# Interface edits in an antibody Fv against Streptomyces coelicolor acylphosphatase

The target is acylphosphatase from Streptomyces coelicolor: MSEDVRLVAWVRGQVQGVGFRWFTRARALELGGMSGFALNLGDGRVQVVAEGPRERCEGLLEWLRGDDTPGRVDGVTEIWDTPRGGYEGFAIR

The starting antibody Fv, numbered sequentially along each chain, is: VH: QITLKESGPTLVKPTQTLTLTCTFSGFSLKNKYLIFSWIRQPPGKALEWLASILGDIGNYYNPSLKSRLTVTKDTSKNQVVLTMTNMDPVDTATYYCARVRDSGSDYWGQGTLVTVSS VL: DIQMTQSPSSLSTSVGDRVTITCRASQDIYKNLAWYQQKPGKAPKLLIYDSSRLQSGVASRFSGSGSGTDFTFTISSLQPEDVATYFCQQQDVDDSTFGQGTKLEIK

Here is the predicted structure of the unmutated complex.
């Protein structure tokens, strides 16, 4: 059995004011099995935190990096960690 | 230049079905990352959210009205359509369509007043 | 369903005065709040989104703040053209609620 993982991704580009967090939440719920949030940062990036099965979090990361997102993604930096817990669903923060 | 315009009947009899169309200019509904809402405002009262379309992902409805509402998207006509069944005089309101960006709606149609009376 | 309680319901004050309007959400909505201006016979106009971000083309005398459940909208110096009704809105994918509105008038 796979244990849950924690994905933290920082998304750069034209990603604020374009519905990016809304569609990130929608993609996370479509993939299923994840909790976390998407947050607009003060520097123009979006932070995405997802906890769940690795394959689900990898699917979300693949979407974040792809060329089929709202706005324009110029790059994604990520780390993988152990889950912290405490999230209810996938929030837009 | 982006514009939204509501069209449809201005007078509806009780029990009839209302169909409203929102026509978009200045962008294409083929863009799957567009979010739209239908909102109404009874005369002198607060705005009430009716429904949203989230790109190609899905449609979402105000739970208190869900059984009466349907939204559809017609990309070939650059339109979204609201259907509301079993109209009642309490449904008299100005109906708006709007584009959603993050937490706010940045473009609104001018609105269309729909009066429901016998 | 999230309830939005807006206060005051009406406000009459003088040109040049600072105006403060509040909205309170019944549960945590983070920063997912917008402020609108609506003049009679017109659609709402977006002023503030994400609680504090000024919409393009909106005068800098308008501002917003808050997160969680308590939110504030401010006009730093009231102008004659600001006579209108002001609304807050919380908005998520499957839920949206507007405040009841604040009618702003000049004495």
């Amino acid at each position: 059995m796979s244990e849950d993982v924690r994905l933290v991704a920082w998304v750069r580009g034209q990603v604020q004011g374009v519905g990016f967090r809304w569609f990130t939440r929608a993609r996370a719920l479509e993939l299923g099995g994840m909790s976390g949030f998407a947050l607009n940062l003060g520097d123009g990036r979006v932070q995405v935190v997802a906890e769940g099965p690795r394959e689900r979090c990898e699917g979300l990361l693949e979407w974040l990096r792809g060329d089929d997102t709202p706005g324009r993604v110029d790059g994604v930096t990520e780390i993988w960690d152990t889950p912290r817990g405490g999230y209810e669903g996938f929030a837009i923060r | 230049q982006i514009t939204l315009k509501e069209s449809g009947p201005t007078l509806v009899k009780p029990t009839q079905t209302l169909t409203l169309t929102c026509t978009f200019s200045g962008f294409s509904l083929k863009n799957k990352y567009l979010i739209f809402s239908w909102i109404r405002q009874p005369p002198g009262k607060a705005l009430e959210w009716l429904a949203s379309i989230l790109g190609d992902i899905g449609n979402y409805y105000n739970p208190s009205l869900k059984s009466r509402l349907t939204v559809t998207k017609d990309t070939s006509k650059n339109q979204v359509v609201l259907t509301m069944t079993n109209m009642d005089p309490v449904d008299t309101a100005t109906y708006y369509c709007a584009r959603v960006r993050d937490s706010g709606s940045d473009y609104w149609g001018q609105g269309t007043l729909v009066t429901v009376s016998s | 369903d999230i309830q939005m309680t807006q206060s005051p319901s009406s406000l009459s004050t003088s040109v040049g005065d600072r105006v403060t309007i509040t909205c309170r959400a019944s549960q945590d909505i983070y920063k997912n709040l917008a402020w609108y201006q609506q003049k009679p016979g017109k659609a709402p106009k977006l002023l503030i989104y994400d609680s504090s971000r000024l919409q393009s083309g909106v005068a800098s005398r308008f501002s917003g703040s808050g997160s969680g459940t308590d939110f504030t909208f401010t006009i730093s110096s009231l102008q004659p053209e600001d006579v209108a009704t002001y609304f807050c809105q919380q908005q998520d994918v499957d839920d949206s609620t507007f405040g009841q509105g604040t009618k702003l008038e000049i004495k």

All structures and effects on binding described here are computed rather than measured, and however reasonable they look, they remain predictions.

## Heavy-chain CDR-H3 and CDR-H1

The heavy-chain edit R101F underperforms the starting design in silico. Heavy-chain Arg101 only grazes target Gly17 and Val18, whereas the phenylalanine rests against Gly17. Next door, heavy-chain Asp102 loses its hydrogen bond to the target Gly17 backbone and gains one to target Asn40. The rigid ring may disturb the fit of CDR-H3 against this loop, but gains and losses elsewhere leave the cause uncertain. The starting design remains the parent sequence, meaning the best design so far, on which each variant is built.

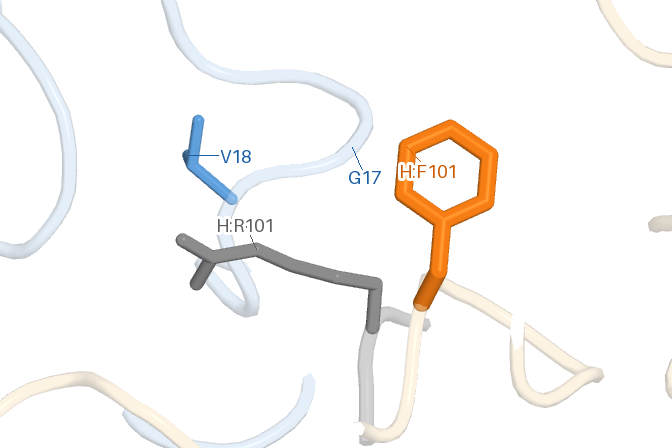
Heavy-chain R101F is shown near target Gly17 and Val18, with the old side chain in gray, the new one in orange and target residues in blue. Only one of the repeated predictions is pictured each time, with dashes for its possible hydrogen bonds; the text follows the consensus of the predictions, so the two can differ.

A variant combining heavy-chain Y33V, V100K and R101T is disfavored by the calculation. Heavy-chain Tyr33 lies against target Phe23, Asp68, Thr69 and Pro70 and hydrogen-bonds to both the backbone and side chain of Asp68. Valine reaches only Phe23 and Pro70, and the salt bridge from heavy-chain Lys32 to target Asp68 also disappears. Heavy-chain Lys100 keeps the contact with target Trp22, while heavy-chain Thr101 meets target Gly17. Losing the tyrosine's reach is a plausible cost, although the three edits cannot be separated.

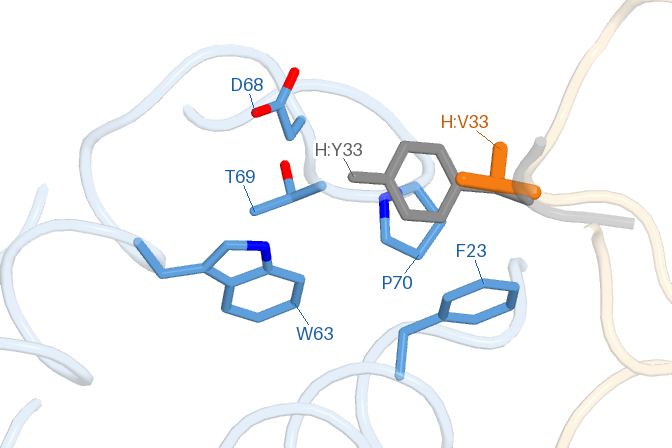
Heavy-chain Y33V is shown with target Phe23, Trp63, Asp68, Thr69 and Pro70.

## The loops around target Trp22 and Phe23

Light-chain D92Y is predicted to stabilize the complex, and this variant becomes the parent sequence. The aspartate in CDR-L3 makes only glancing contact with target Trp22, Arg25 and Ile92. Tyrosine settles against Arg25 and Ile92 and forms a hydrogen bond to the target Ile92 backbone. An aromatic ring can cover both an isoleucine and the aliphatic stem of an arginine, so it may suit this site better than a carboxylate that forms no salt bridge.

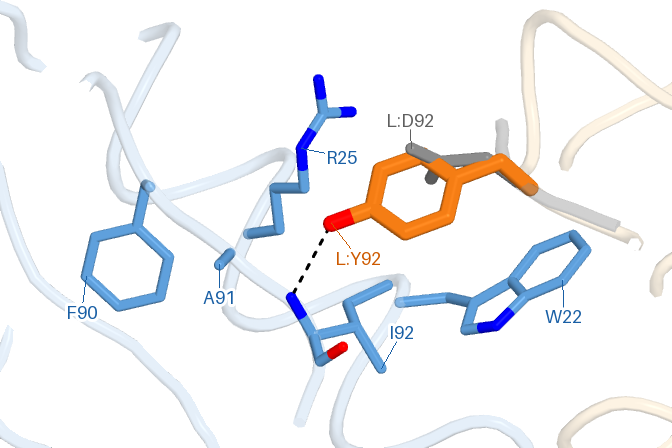
Light-chain D92Y is shown beside target Trp22, Arg25 and the strand from Phe90 to Ile92.

With heavy-chain L54V, the design underperforms by a wide margin in silico. Heavy-chain Leu54, in CDR-H2, spans target Trp22 and Phe23, but the shorter valine touches only Phe23. Among more distant shifts, light-chain Tyr92 loses its hydrogen bond to the target backbone. Both side chains are hydrophobic, so the result suggests that leucine's length and shape matter for reaching these adjacent aromatic rings.

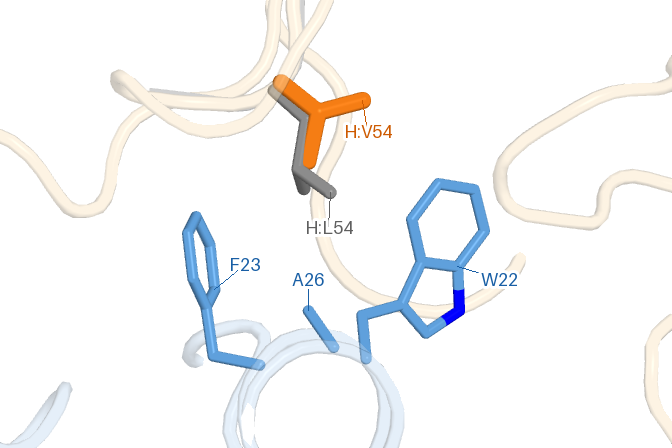
Heavy-chain L54V is shown with target Trp22, Phe23 and Ala26.

The light-chain edits Q91V, V93P and D95Y together outperform the parent sequence in silico, and all three are carried forward. Light-chain Val91 contacts target Trp22 as the glutamine does, but with a wholly nonpolar side chain. Light-chain Pro93 retains the contact with Trp22 and adds target Ile92, while neither residue at light-chain position 95 engages the target consistently. The unedited light-chain Asp94 gains a salt bridge to target Arg25. Proline may hold CDR-L3 in a better-fitting shape, though this variant alone cannot assign credit to any one edit.

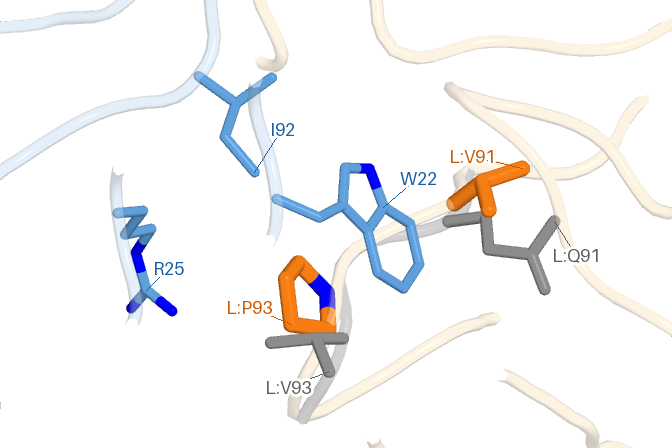
Light-chain V93P and Q91V are shown with target Trp22, Arg25 and Ile92.

Combining heavy-chain Y33H with light-chain V91L and P93V is predicted to destabilize the complex. The histidine keeps a hydrogen bond to the target Asp68 backbone, but it no longer lies against target Trp63 or Asp68, as tyrosine does in the parent sequence. Light-chain Leu91 only skims target Trp22, light-chain Val93 gives up target Ile92, and light-chain Tyr92 loses its hydrogen bond. Some new contacts form nearby, but the fit seems to loosen at every edited site, so no single edit can be blamed.

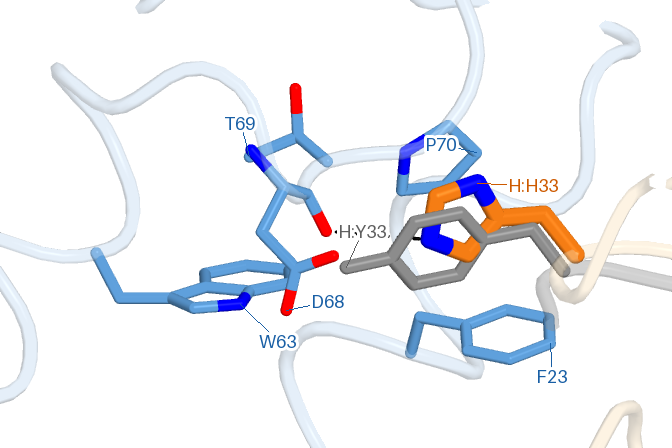
Heavy-chain Y33H is shown among target Phe23, Trp63 and the loop from Asp68 to Pro70.

## The surface around target Ile92 and Arg21

Light-chain Y92G leaves predicted binding about the same, and the parent sequence keeps its tyrosine. Glycine gives up the contacts with target Arg25 and Ile92, including the backbone hydrogen bond, and merely brushes target Trp22. Light-chain Asn32 gains close contact with target Ile92, which may compensate in part. The tyrosine's contacts therefore appear dispensable in this setting, and some of the earlier gain may come from removing the aspartate.

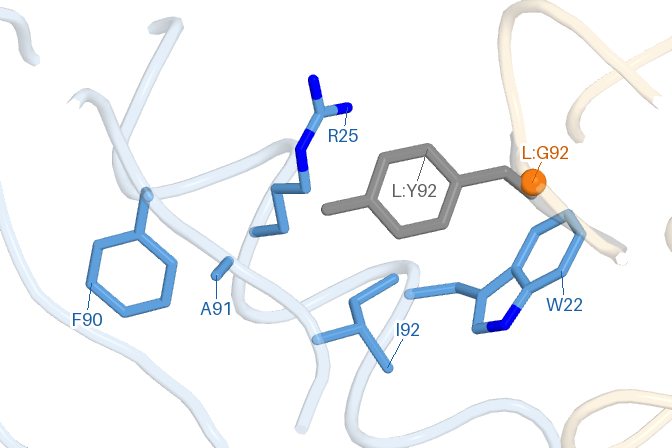
Light-chain Y92G is shown with target Trp22, Arg25, Phe90, Ala91 and Ile92.

At the same position, light-chain Y92S is disfavored by the calculation. Serine loses the same contacts as glycine, this time without the added contact from light-chain Asn32, and heavy-chain Leu54 slips away from target Phe23. The local contacts do not explain why serine and glycine differ. Glycine may permit a backbone adjustment that serine cannot make, but size alone does not account for this position's preferences.

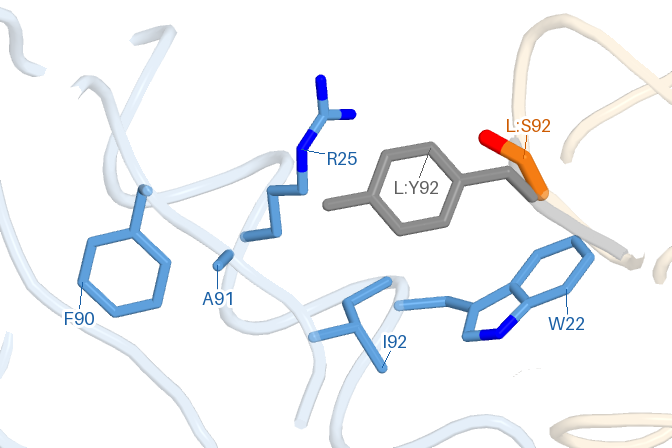
Light-chain Y92S is shown next to target Trp22, Arg25 and Ile92.

The heavy-chain edit S103Y is essentially neutral in silico and is not retained. Heavy-chain Ser103 sits at the fringe of target Arg21 and Trp22, whereas tyrosine reaches target Gly17. Heavy-chain Asp102 gains hydrogen bonds to target Phe20 and Arg21, but heavy-chain Tyr33 loses packing against target Trp63 and Asp68, and heavy-chain Leu54 loses target Phe23. These gains and losses may roughly cancel.

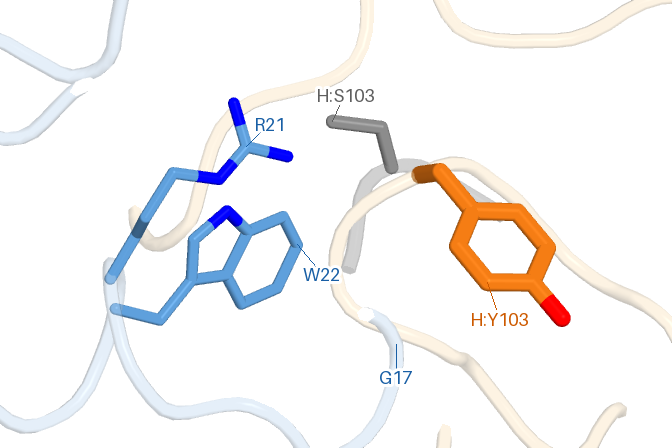
Heavy-chain S103Y is shown with target Gly17, Arg21 and Trp22.

Light-chain N32M, in CDR-L1, is predicted to destabilize the complex severely. The asparagine hydrogen-bonds to the backbone of target Ile92, and methionine replaces that bond with nonpolar contacts to target Trp22 and Ile92. Heavy-chain Val100 also loses its contact with Trp22. The likely reading is that this stretch of target backbone needs a compact polar partner, and that extra hydrophobic surface is a poor substitute.

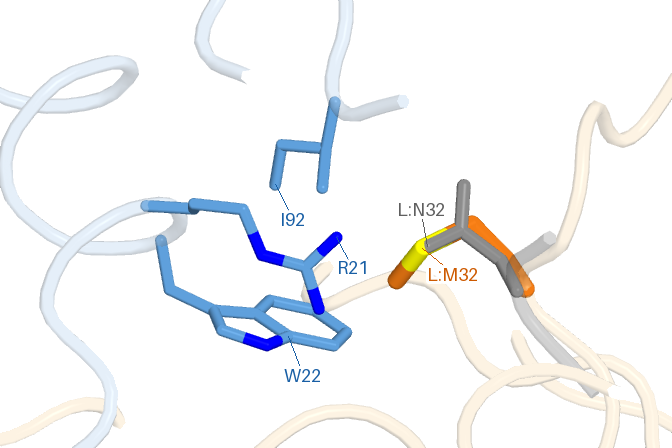
Light-chain N32M is shown with target Arg21, Trp22 and Ile92.

The light-chain D50L variant probably underperforms in silico, and the parent sequence is unchanged. Light-chain Asp50, in CDR-L2, forms a salt bridge with target Arg21 and a hydrogen bond with target Asn40. Leucine has a similar branched shape but can make neither interaction, and it scarcely meets either residue. A penalty would be consistent with depriving the arginine of a countercharge.

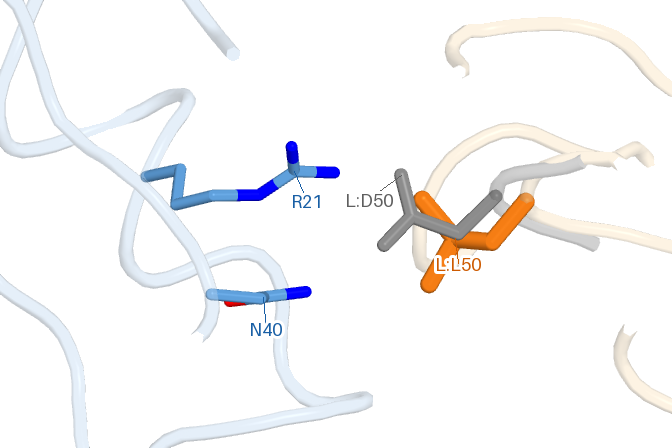
Light-chain D50L is shown with target Arg21 and Asn40.

## Heavy-chain CDR-H1 and light-chain CDR-L3

Heavy-chain Y33W is slightly favored by the calculation and enters the parent sequence. Tryptophan lies against the same target residues as tyrosine, namely Phe23, Trp63, Asp68, Thr69 and Pro70. Its hydrogen bond goes to the target backbone at Thr69 instead of Asp68. The larger ring may fill the site a little more fully while still offering a hydrogen-bond donor, which would fit the small gain.

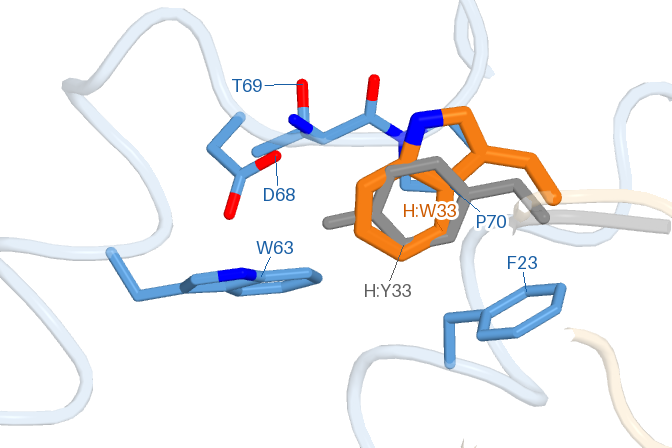
Heavy-chain Y33W is shown with target Phe23, Trp63, Asp68, Thr69 and Pro70.

A variant carrying heavy-chain W33I and I57M with light-chain V91T greatly underperforms in silico. Of the tryptophan's partners, isoleucine retains only target Pro70, and the hydrogen bond is gone. Heavy-chain Met57 keeps target Phe23 and Ala26 and adds Arg27, while light-chain Thr91 hardly reaches target Trp22. Heavy-chain Leu54 also loses both Trp22 and Phe23. The broad loss of packing around these target aromatics probably outweighs the new contact, though each edit's share is unknown.

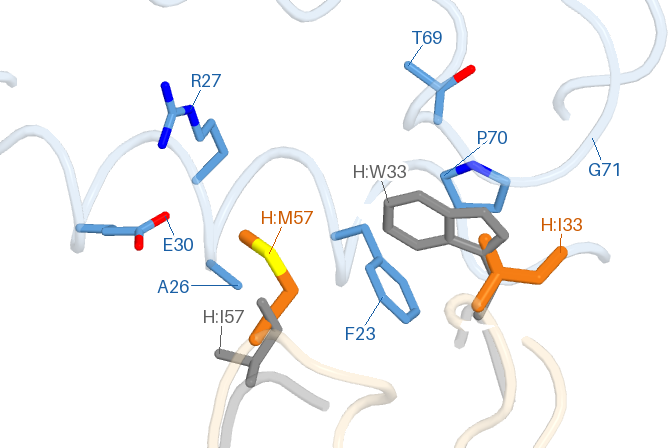
Heavy-chain W33I and I57M are shown with target residues including Phe23, Ala26, Arg27, Thr69 and Pro70.

Heavy-chain W33H and S105A, together with light-chain Y92S, are disfavored by the calculation. Histidine hydrogen-bonds to the target backbone at both Asp68 and Thr69 but does not reach target Trp63. Heavy-chain position 105 has no lasting target contact with either residue. Light-chain Ser92 gives up target Arg25 and Ile92, and heavy-chain Leu54 again loses target Trp22 and Phe23. Because Y92S is disfavored on its own in an earlier parent sequence, the result cannot be pinned on the histidine.

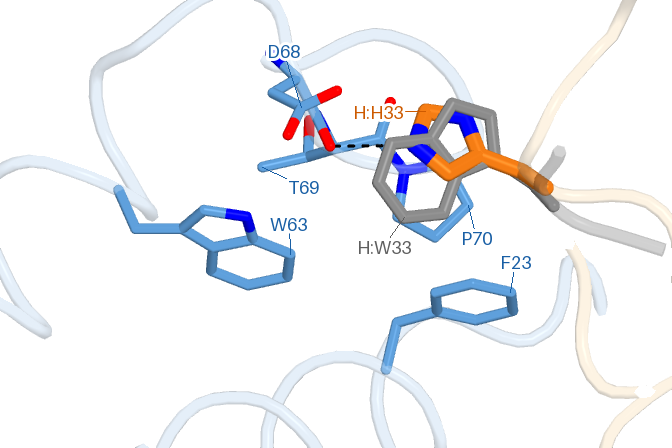
Heavy-chain W33H is shown beside target Phe23, Trp63 and the loop from Asp68 to Pro70.

Made alone, light-chain P93V is predicted to destabilize the complex, so proline stays. Valine keeps the contact with target Trp22 but loses target Ile92. Heavy-chain Leu54, heavy-chain Val100 and light-chain Val91 all lose their packing against Trp22, and new hydrogen bonds from CDR-H3 apparently do not make up for it. This reversion isolates a contribution from the proline, perhaps through a stiffer loop that helps organize the residues around the target tryptophan.

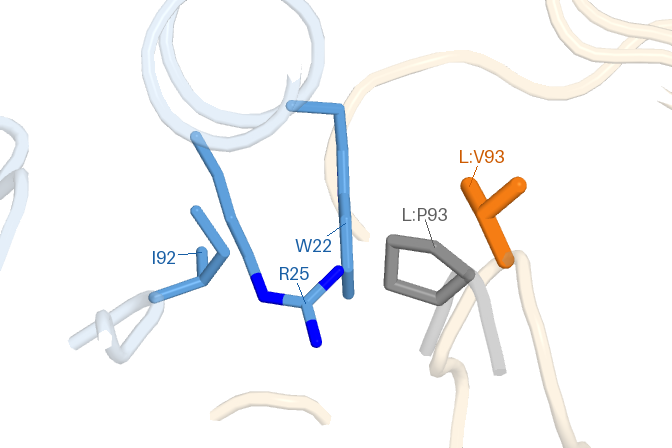
Light-chain P93V is shown with target Trp22, Arg25 and Ile92.

## The interface as a whole

The best design carries heavy-chain Y33W and light-chain Q91V, D92Y, V93P and D95Y. It far outperforms the starting design in silico, and its interface is predicted with confidence.

Its sequence is: VH: QITLKESGPTLVKPTQTLTLTCTFSGFSLKNKWLIFSWIRQPPGKALEWLASILGDIGNYYNPSLKSRLTVTKDTSKNQVVLTMTNMDPVDTATYYCARVRDSGSDYWGQGTLVTVSS VL: DIQMTQSPSSLSTSVGDRVTITCRASQDIYKNLAWYQQKPGKAPKLLIYDSSRLQSGVASRFSGSGSGTDFTFTISSLQPEDVATYFCQQVYPDYSTFGQGTKLEIK

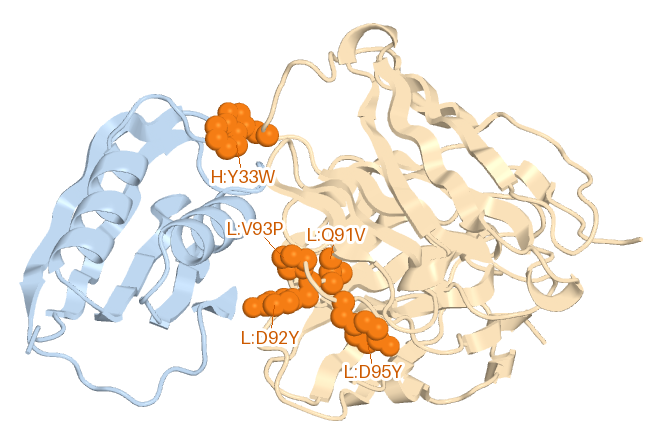
The whole final complex is shown with the target in pale blue, the binder in pale orange and the side chains that differ from the start as orange spheres.

The predictions favor a closely fitted nonpolar surface around target Trp22 and Phe23, supplied by heavy-chain Ile35, Leu54, Ile57 and Val100 and by light-chain Val91 and Pro93. Within this group, single edits support leucine at heavy-chain position 54 and proline at light-chain position 93, each over valine. Heavy-chain position 33 favors a large aromatic that can hydrogen-bond to the target loop at Asp68 and Thr69, with tryptophan slightly ahead of tyrosine. Smaller residues there appear only in disfavored variants that also carry other edits.

Around this core, the predictions favor specific polar partners, most clearly light-chain Asn32 for the target Ile92 backbone and probably light-chain Asp50 for target Arg21 and Asn40. Modelled salt bridges from heavy-chain Lys32, heavy-chain Asp102 and light-chain Asp94 reach target Asp68, Arg21 and Arg25, respectively, though no edit tests them directly. Light-chain position 92 favors tyrosine over aspartate or serine, yet tolerates glycine. The calculations argue against shortening the side chains that reach the target aromatics, exchanging polar partners for hydrophobic ones, or placing phenylalanine at heavy-chain position 101.